A binder for this DUF4145 domain-containing protein from Pseudoalteromonas faces a mixed chemical problem. The site combines helices and loops, with acidic side chains scattered among aromatic and other uncharged ones. Covering such a surface displaces water, so any polar group buried along the way needs a new partner.

The target sequence was: MEHSLADFLYDKCQNSDFLTAYLTGHLVIESLLKKQVAKVHSGVGAFSENMMFSNLIELCFKMEIITQDQLSVLKAINKMRNKLAHNLRYEPSSHELKDIYIKAKNAFSDMTDGLTQGIDSLSDPKWKHEPGDYTLSDLFIQISYDFDLLDEEAP

The starting design, a 91-residue minibinder, was: MPKLTVKVNAKDAEIEVYDENGNQLDLKGPNSRFYSMKKGKRLLKISKLPAGKYYVKVKKDKDDDDEDDKVVDSDGNVYPIKDGEVTVTLQ

Here is the predicted structure of the unmutated complex.
């Protein structure tokens, strides 16, 4: 509990409704990206603290912190977050989420095979986020591992 | 909601979980995950388990080290796996 970001993400994704879990995961990614910017350049890091996420991910791409494929995934993640923010009744389909997970598997390492298993769960068109579900944590944890804050022994 | 994490020092280990009646749990679906970890380790995470007794069985190569093989519950209790088996009681 007092220790890892992975434990925090598992807890929030497994014990919250979809909206809360998704927004929490999005905020974790944003925080990790700002930390990566600051590691590369402290002054640019200070500047980035007030950036909108869409500008932050473009900055990270230009600084070579993320790849083009990773940028594309982060844009898709942010687009879904914006849909959630504009329509509290919006519930993404398993198909919409699966498309994000497939892109993420191709852009990030999928170190634990969590994205692969998430894709399998999302292949059920009746899938719906419920307490105890690992699927959302699979997305955010696997992306977070690629930013080195969760895994001190990167593969 | 009771949870289990099974940690095994063998990448290719087969992990099975049975309820107190001897029925094998269906580990297909979004409440269980088999994670591969570095250094030849494997994790099984299961959520939404009713309180009760469970039998965990691990099948792996005879040459694989079973030191530190264990089950951890959501309260942090640790159950070492000896000879490929352990019984766990969840609250």
């Amino acid at each position: 509990m007092e220790h890892s970001l992975a434990d925090f993400l598992y807890d929030k994704c497994q014990n919250s409704d979809f909206l809360t879990a998704y927004l929490t995961g999005h905020l974790v990614i944003e925080s990790l990206l700002k930390k990566q910017v600051a590691k590369v350049h402290s002054g640019v890091g200070a500047f980035s603290e007030n950036m909108m996420f869409s500008n932050l991910i473009e900055l990270c791409f230009k600084m070579e912190i993320i790849t083009q494929d990773q940028l594309s995934v982060l844009k898709a993640i942010n687009k879904m977050r914006n849909k959630l923010a504009h329509n509290l009744r919006y519930e993404p389909s398993s198909h919409e989420l699966k498309d994000i997970y497939i892109k993420a598997k191709n852009a990030f390492s999928d170190m634990t095979d969590g994205l692969t298993q998430g894709i399998d769960s999302l292949s059920d068109p009746k899938w719906k986020h419920e307490p105890g579900d690992y699927t959302l944590s699979d997305l955010f944890i696997q992306i977070s591992y690629d930013f080195d804050l969760l895994d001190e022994e990167a593969p | 909601m009771p949870k289990l994490t099974v940690k095994v020092n063998a990448k290719d280990a087969e992990i099975e979980v049975y309820d107190e009646n001897g029925n094998q749990l269906d580990l297909k679906g979004p409440n269980s995950r088999f994670y591969s970890m570095k250094k030849g380790k494997r994790l099984l995470k299961i959520s939404k388990l009713p309180a009760g007794k469970y039998y965990v069985k691990v099948k792996k190569d005879k040459d694989d080290d079973d030191e530190d093989d264990k089950v951890v519950d959501s309260d942090g209790n640790v159950y070492p796996i000896k000879d490929g088996e352990v019984t766990v009681t969840l609250q």

All structures and binding effects here were model predictions, and none should be taken as an experimental finding.

## Candidate 1: position 38

Changing binder lysine 38 to leucine worsened the predicted affinity. Both side chains, on the binder's third strand, rested against target Met111. Leucine kept that contact but gave up the positive charge, which may have mattered near the target's acidic tail.

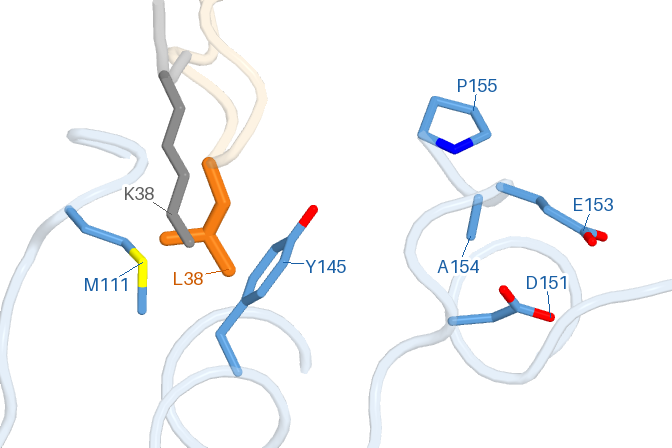
Lysine 38 to leucine near target Met111 and Tyr145, with the old side chain gray, the new one orange and target residues blue. Throughout, dashed lines are the polar contacts of just the one model drawn; only those that persist from model to model count as bonds in the text.

## Candidate 2: position 30

Proline 30 to methionine was expected to weaken the complex greatly. This loop proline had touched target Asp133 and shared a backbone hydrogen bond with target Tyr134, whereas the variant could not be placed reliably. Proline restricts the backbone, so it plausibly held the loop in shape for that bond.

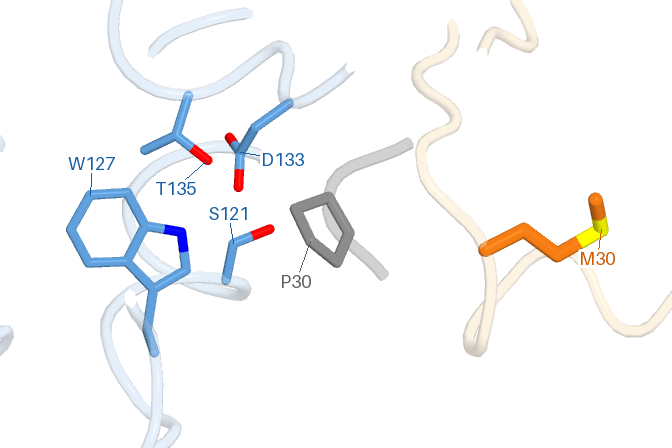
Proline 30 to methionine, overlaid on the earlier pose, near target Asp133 and Thr135.

## Candidate 3: positions 70 and 78

After lysine 70 to tyrosine and valine 78 to glutamate, predicted binding was stronger. Neither position, on the sixth and seventh strands respectively, touched the target consistently before or after. The contacts therefore explained nothing, and neither replacement could be credited alone. Both were carried forward in the running best.

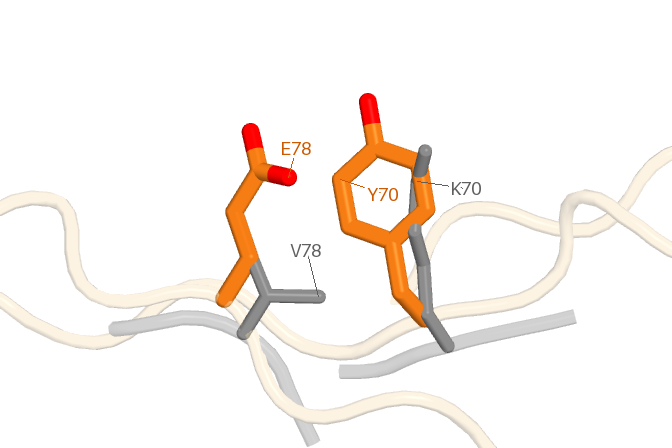
Lysine 70 to tyrosine and valine 78 to glutamate, with no target residue close enough to draw.

## Candidate 4: position 38

Carrying lysine 38 to tyrosine, the modelled complex appeared far less stable than the running best. Lysine had leaned on target Met111, but tyrosine found no lasting partner. A rigid, neutral ring seemed a poor substitute for a flexible, charged chain.

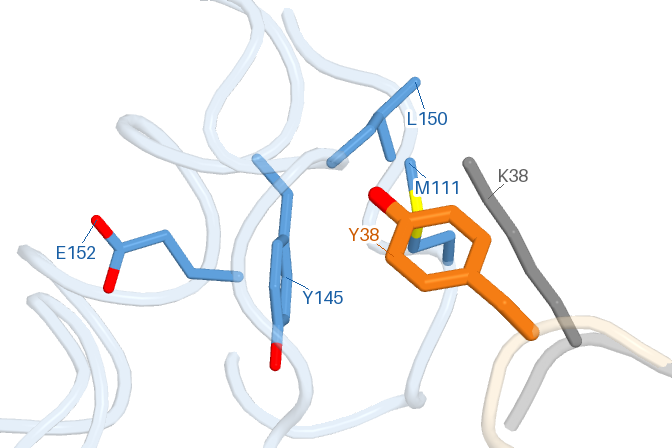
Lysine 38 to tyrosine near target Met111, Tyr145 and Leu150.

## Candidate 5: position 45

For lysine 45 to leucine, the computed result was a large gain in binding over the running best. Both residues, on the fourth strand, lay against target Tyr10 and Tyr134. Leucine probably suited those rings because it offered a hydrocarbon surface with no charge to strip of water.

The surroundings changed too. Binder Tyr35 left target Tyr10 and Thr112 and gained hydrogen bonds to target Ser137 and the Asp138 backbone, while binder Lys7 formed a salt bridge with target Asp7. Leu45 was carried forward.

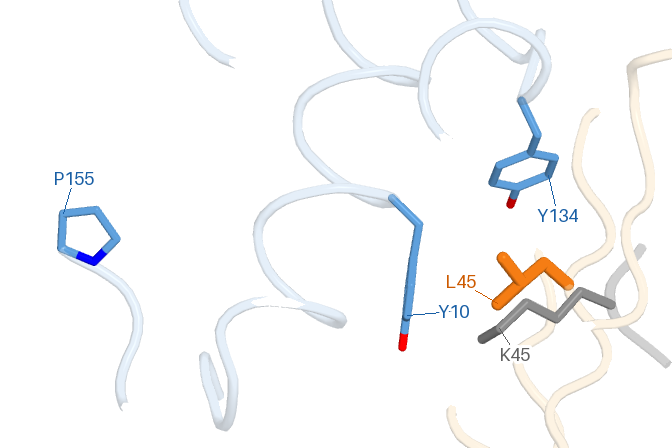
Lysine 45 to leucine beside target Tyr10 and Tyr134.

## Candidate 6: position 45

Leucine 45 to phenylalanine sharply worsened the predicted affinity. The ring still met target Tyr10 and Tyr134, but binder Tyr35 returned to target Thr112 and lost its hydrogen bonds to Ser137 and the Asp138 backbone. Being hydrophobic was evidently insufficient, and the bulkier side chain may have disturbed the neighbouring fit.

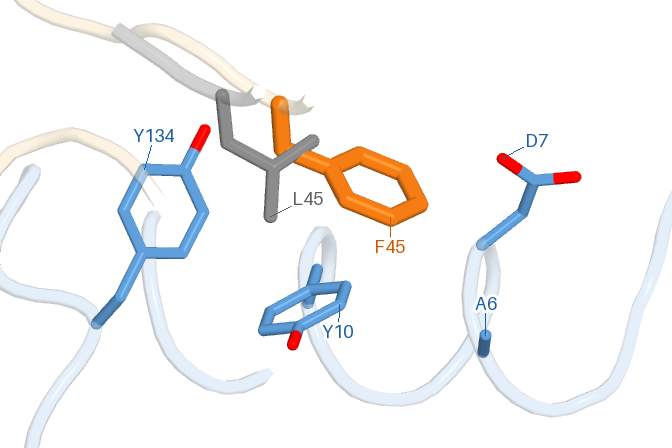
Leucine 45 to phenylalanine near target Asp7, Tyr10 and Tyr134.

## Candidate 7: position 78

Glutamate 78 to tyrosine was expected to leave the strength of the complex about unchanged. Unlike glutamate, tyrosine reached target Met1, while binder Ser36 lost its close fit against target Thr112. Touching a probably mobile chain end brought no clear benefit, and Glu78 stayed.

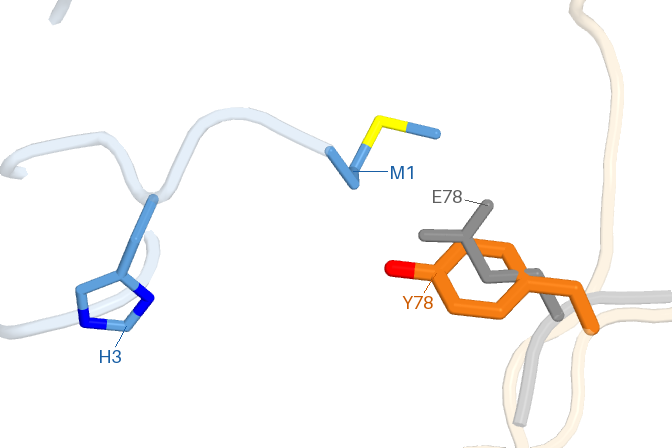
Glutamate 78 to tyrosine near target Met1 and His3.

## Candidate 8: position 38

Predicted binding after lysine 38 to isoleucine was much weaker. In the current running best, Lys38 lay along target Tyr145 and Asp148, hydrogen bonding to the former's backbone and forming a salt bridge with the latter. Isoleucine could offer only nonpolar contact, here with target Tyr145 and Leu150.

The binder also shifted. Its Ser32 and Arg33 found new partners, but its Pro30 and Asn31 lost their hold on target Gly132 to Tyr134. As with leucine and tyrosine, removing the charge seemed costly.

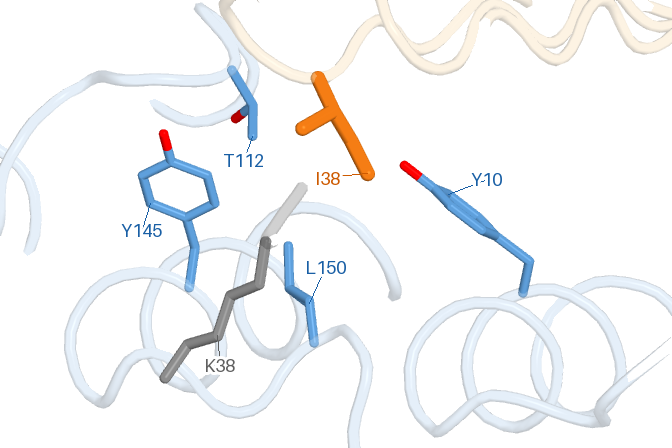
Lysine 38 to isoleucine near target Tyr145 and Leu150, with the old binder overlaid on the new pose.

## Candidate 9: position 48

With lysine 48 to methionine, the modelled complex appeared much less stable than the running best. The loop lysine had formed a salt bridge with target Glu130, and the variant had no dependable pose. Methionine is similarly long and flexible but neutral, which pointed to the charged tip as the useful part.

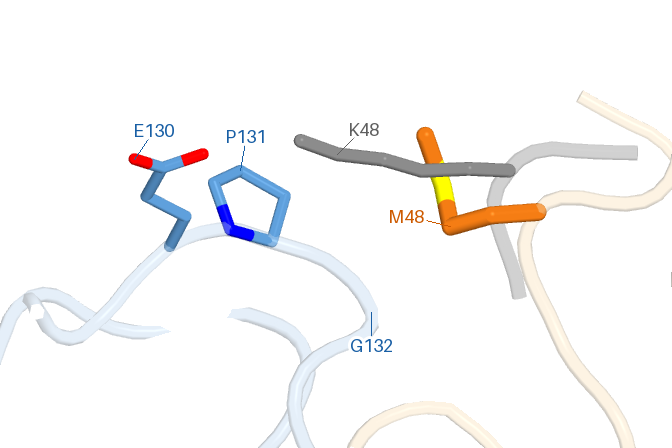
Lysine 48 to methionine near target Glu130, Pro131 and Gly132.

## Candidate 10: positions 5 and 38

Threonine 5 to isoleucine with lysine 38 to histidine gave a large computed loss in binding relative to the running best. Thr5, on the first strand, had only grazed target Tyr10, while Lys38 had engaged target Tyr145 and Asp148. The variant's placement was uncertain. A shorter, mostly neutral histidine fitted the earlier pattern at position 38, though the two effects could not be separated.

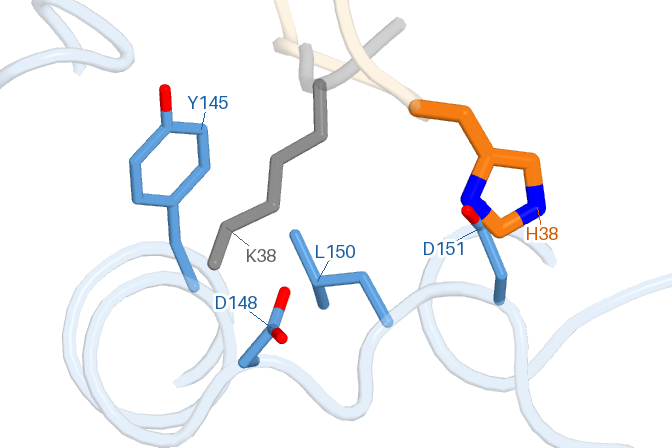
Lysine 38 to histidine, overlaid on the earlier pose, near target Tyr145 and Asp148.

## Candidate 11: positions 32 and 48

Serine 32 to alanine plus lysine 48 to arginine worsened the predicted affinity considerably. On the third strand, serine had brushed target Gln117 and Tyr134, and alanine brushed only Tyr134. Arginine kept the charge but traded the salt bridge with target Glu130 for a hydrogen bond to the Pro131 backbone and contact with Gly132. Binder Lys38 also loosened against target Asp148. The placement of the charge may thus have mattered, although alanine could have contributed.

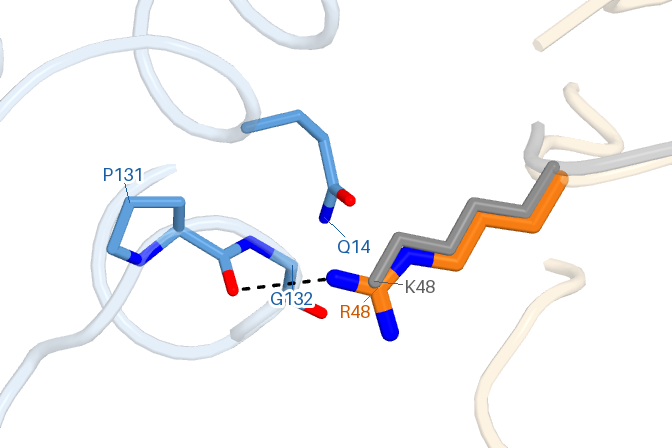
Lysine 48 to arginine near target Pro131 and Gly132, with the old binder overlaid on the new pose.

## Candidate 12: positions 30 and 36

Together, proline 30 to valine and serine 36 to glycine were expected to weaken the complex severely. Valine touched target Tyr134 without proline's backbone hydrogen bond. On the third strand, serine's backbone pairing with target Thr112 gave way to a bond from the glycine backbone to target Gln142. The binder shifted, and its Lys7 lost the salt bridge with target Asp7. Both replacements allowed more backbone freedom, so either might have unsettled the fit.

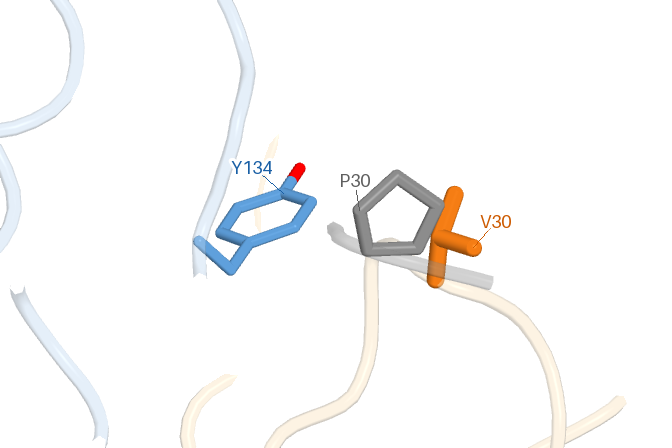
Proline 30 to valine beside target Tyr134, with the old binder overlaid on the new pose.

## Candidate 13: positions 33 and 36

Predicted binding after arginine 33 to serine and serine 36 to histidine was far weaker. Arg33, on the third strand, had nestled against target Gln117, Tyr134 and Asp138, with hydrogen bonds to Ser121 and Thr135 and a salt bridge to Asp138. Binder Ser36 had paired with target Thr112. No trustworthy pose emerged, and this candidate could not show which replacement was responsible.

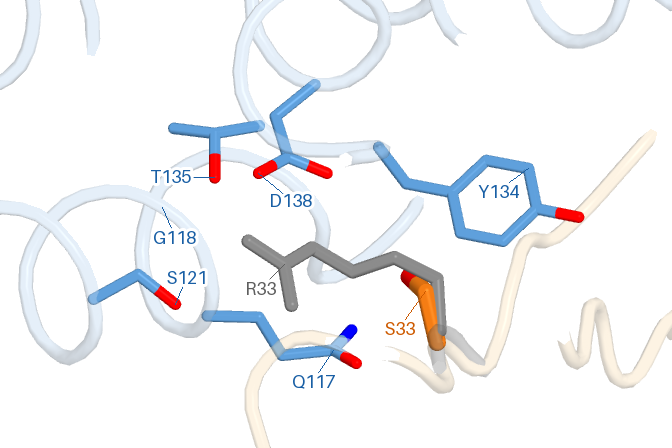
Arginine 33 to serine, overlaid on the earlier pose, near target Ser121, Thr135 and Asp138.

## Candidate 14: position 35

Carrying tyrosine 35 to histidine, the modelled complex appeared far less stable than the running best. This third-strand tyrosine had fitted against target Gly114, Asp138 and Ile141, hydrogen bonding to Ser137 and to both the side chain and backbone of Asp138. Histidine still bonded to Asp138 but otherwise turned to target Tyr10 and Thr112, and binder Lys7 lost its salt bridge. The smaller ring probably lacked tyrosine's reach and nonpolar surface.

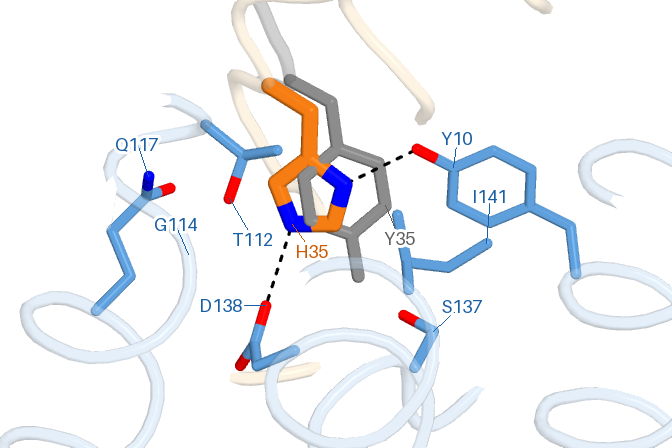
Tyrosine 35 to histidine among target Tyr10, Thr112, Ser137, Asp138 and Ile141.

## Candidate 15: position 33

For arginine 33 to serine alone, the computed result was a large loss in binding relative to the running best. The binder adopted a different pose, with serine merely skimming target Ala6, Asp7 and Leu150. Short and neutral, it presumably could not replace arginine's network around target Asp138. This replacement could therefore have accounted for candidate 13, leaving the effect of His36 unknown.

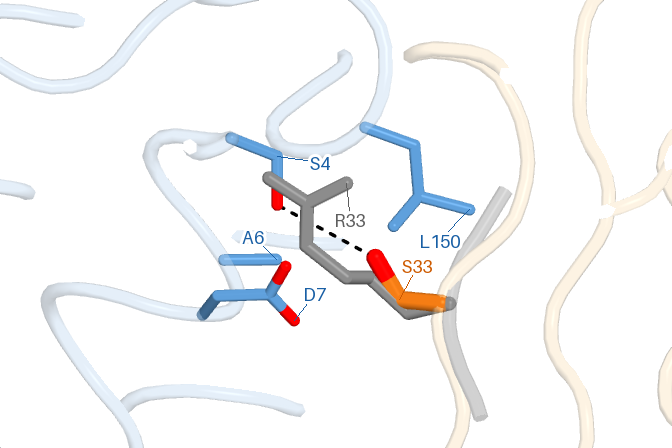
Arginine 33 to serine near target Ala6, Asp7 and Leu150, with the old binder overlaid on the new pose.

## Candidate 16: positions 3 and 34

Lysine 3 to glutamate with phenylalanine 34 to tyrosine greatly worsened the predicted affinity. Loop position 3 exchanged a salt bridge with target Asp11 for a hydrogen bond to Gln14. Position 34, on the third strand, kept its backbone bond to target Gln117. Binder Tyr35 loosened against target Asp138, and binder Met37 left target Ile141. Reversing a charge near an aspartate was a plausible cause, but was not tested alone.

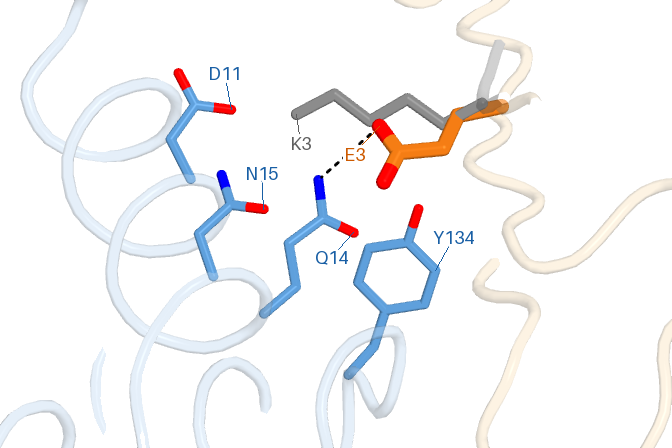
Lysine 3 to glutamate near target Asp11, Gln14 and Asn15.

## What this target wants

The best design was candidate 5, which carried lysine 45 to leucine, lysine 70 to tyrosine and valine 78 to glutamate. Its interface was modelled with confidence, and its predicted binding far exceeded that of the start.

Its sequence was: MPKLTVKVNAKDAEIEVYDENGNQLDLKGPNSRFYSMKKGKRLLLISKLPAGKYYVKVKKDKDDDDEDDYVVDSDGNEYPIKDGEVTVTLQ

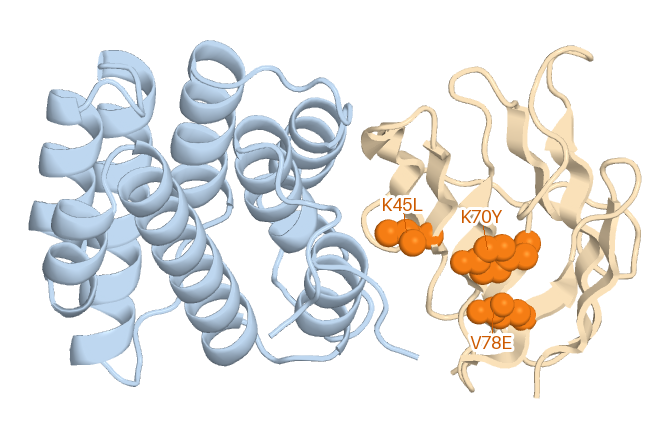
The final complex, with the target pale blue, the binder pale orange and the changed side chains as orange spheres.

The predictions favored a third strand anchored by Arg33 and Tyr35 around target Asp138, with Leu45 providing a medium-sized aliphatic side chain against target Tyr10 and Tyr134. Binder Pro30, Asn31, Phe34, Ser36 and Ser47 supplied hydrogen bonds involving backbone atoms, and Met37 covered target Ala6 and Ile141.

Around this core, the models favored binder Lys38 and Lys48 facing target Asp148 and Glu130. Binder Lys3 and Lys7 likewise paired with target Asp11 and Asp7, although neither was tested alone. The predictions argued against neutralizing position 38 or 48, shortening Arg33 or Tyr35, replacing Pro30, and putting either a charge or a bulky ring at position 45.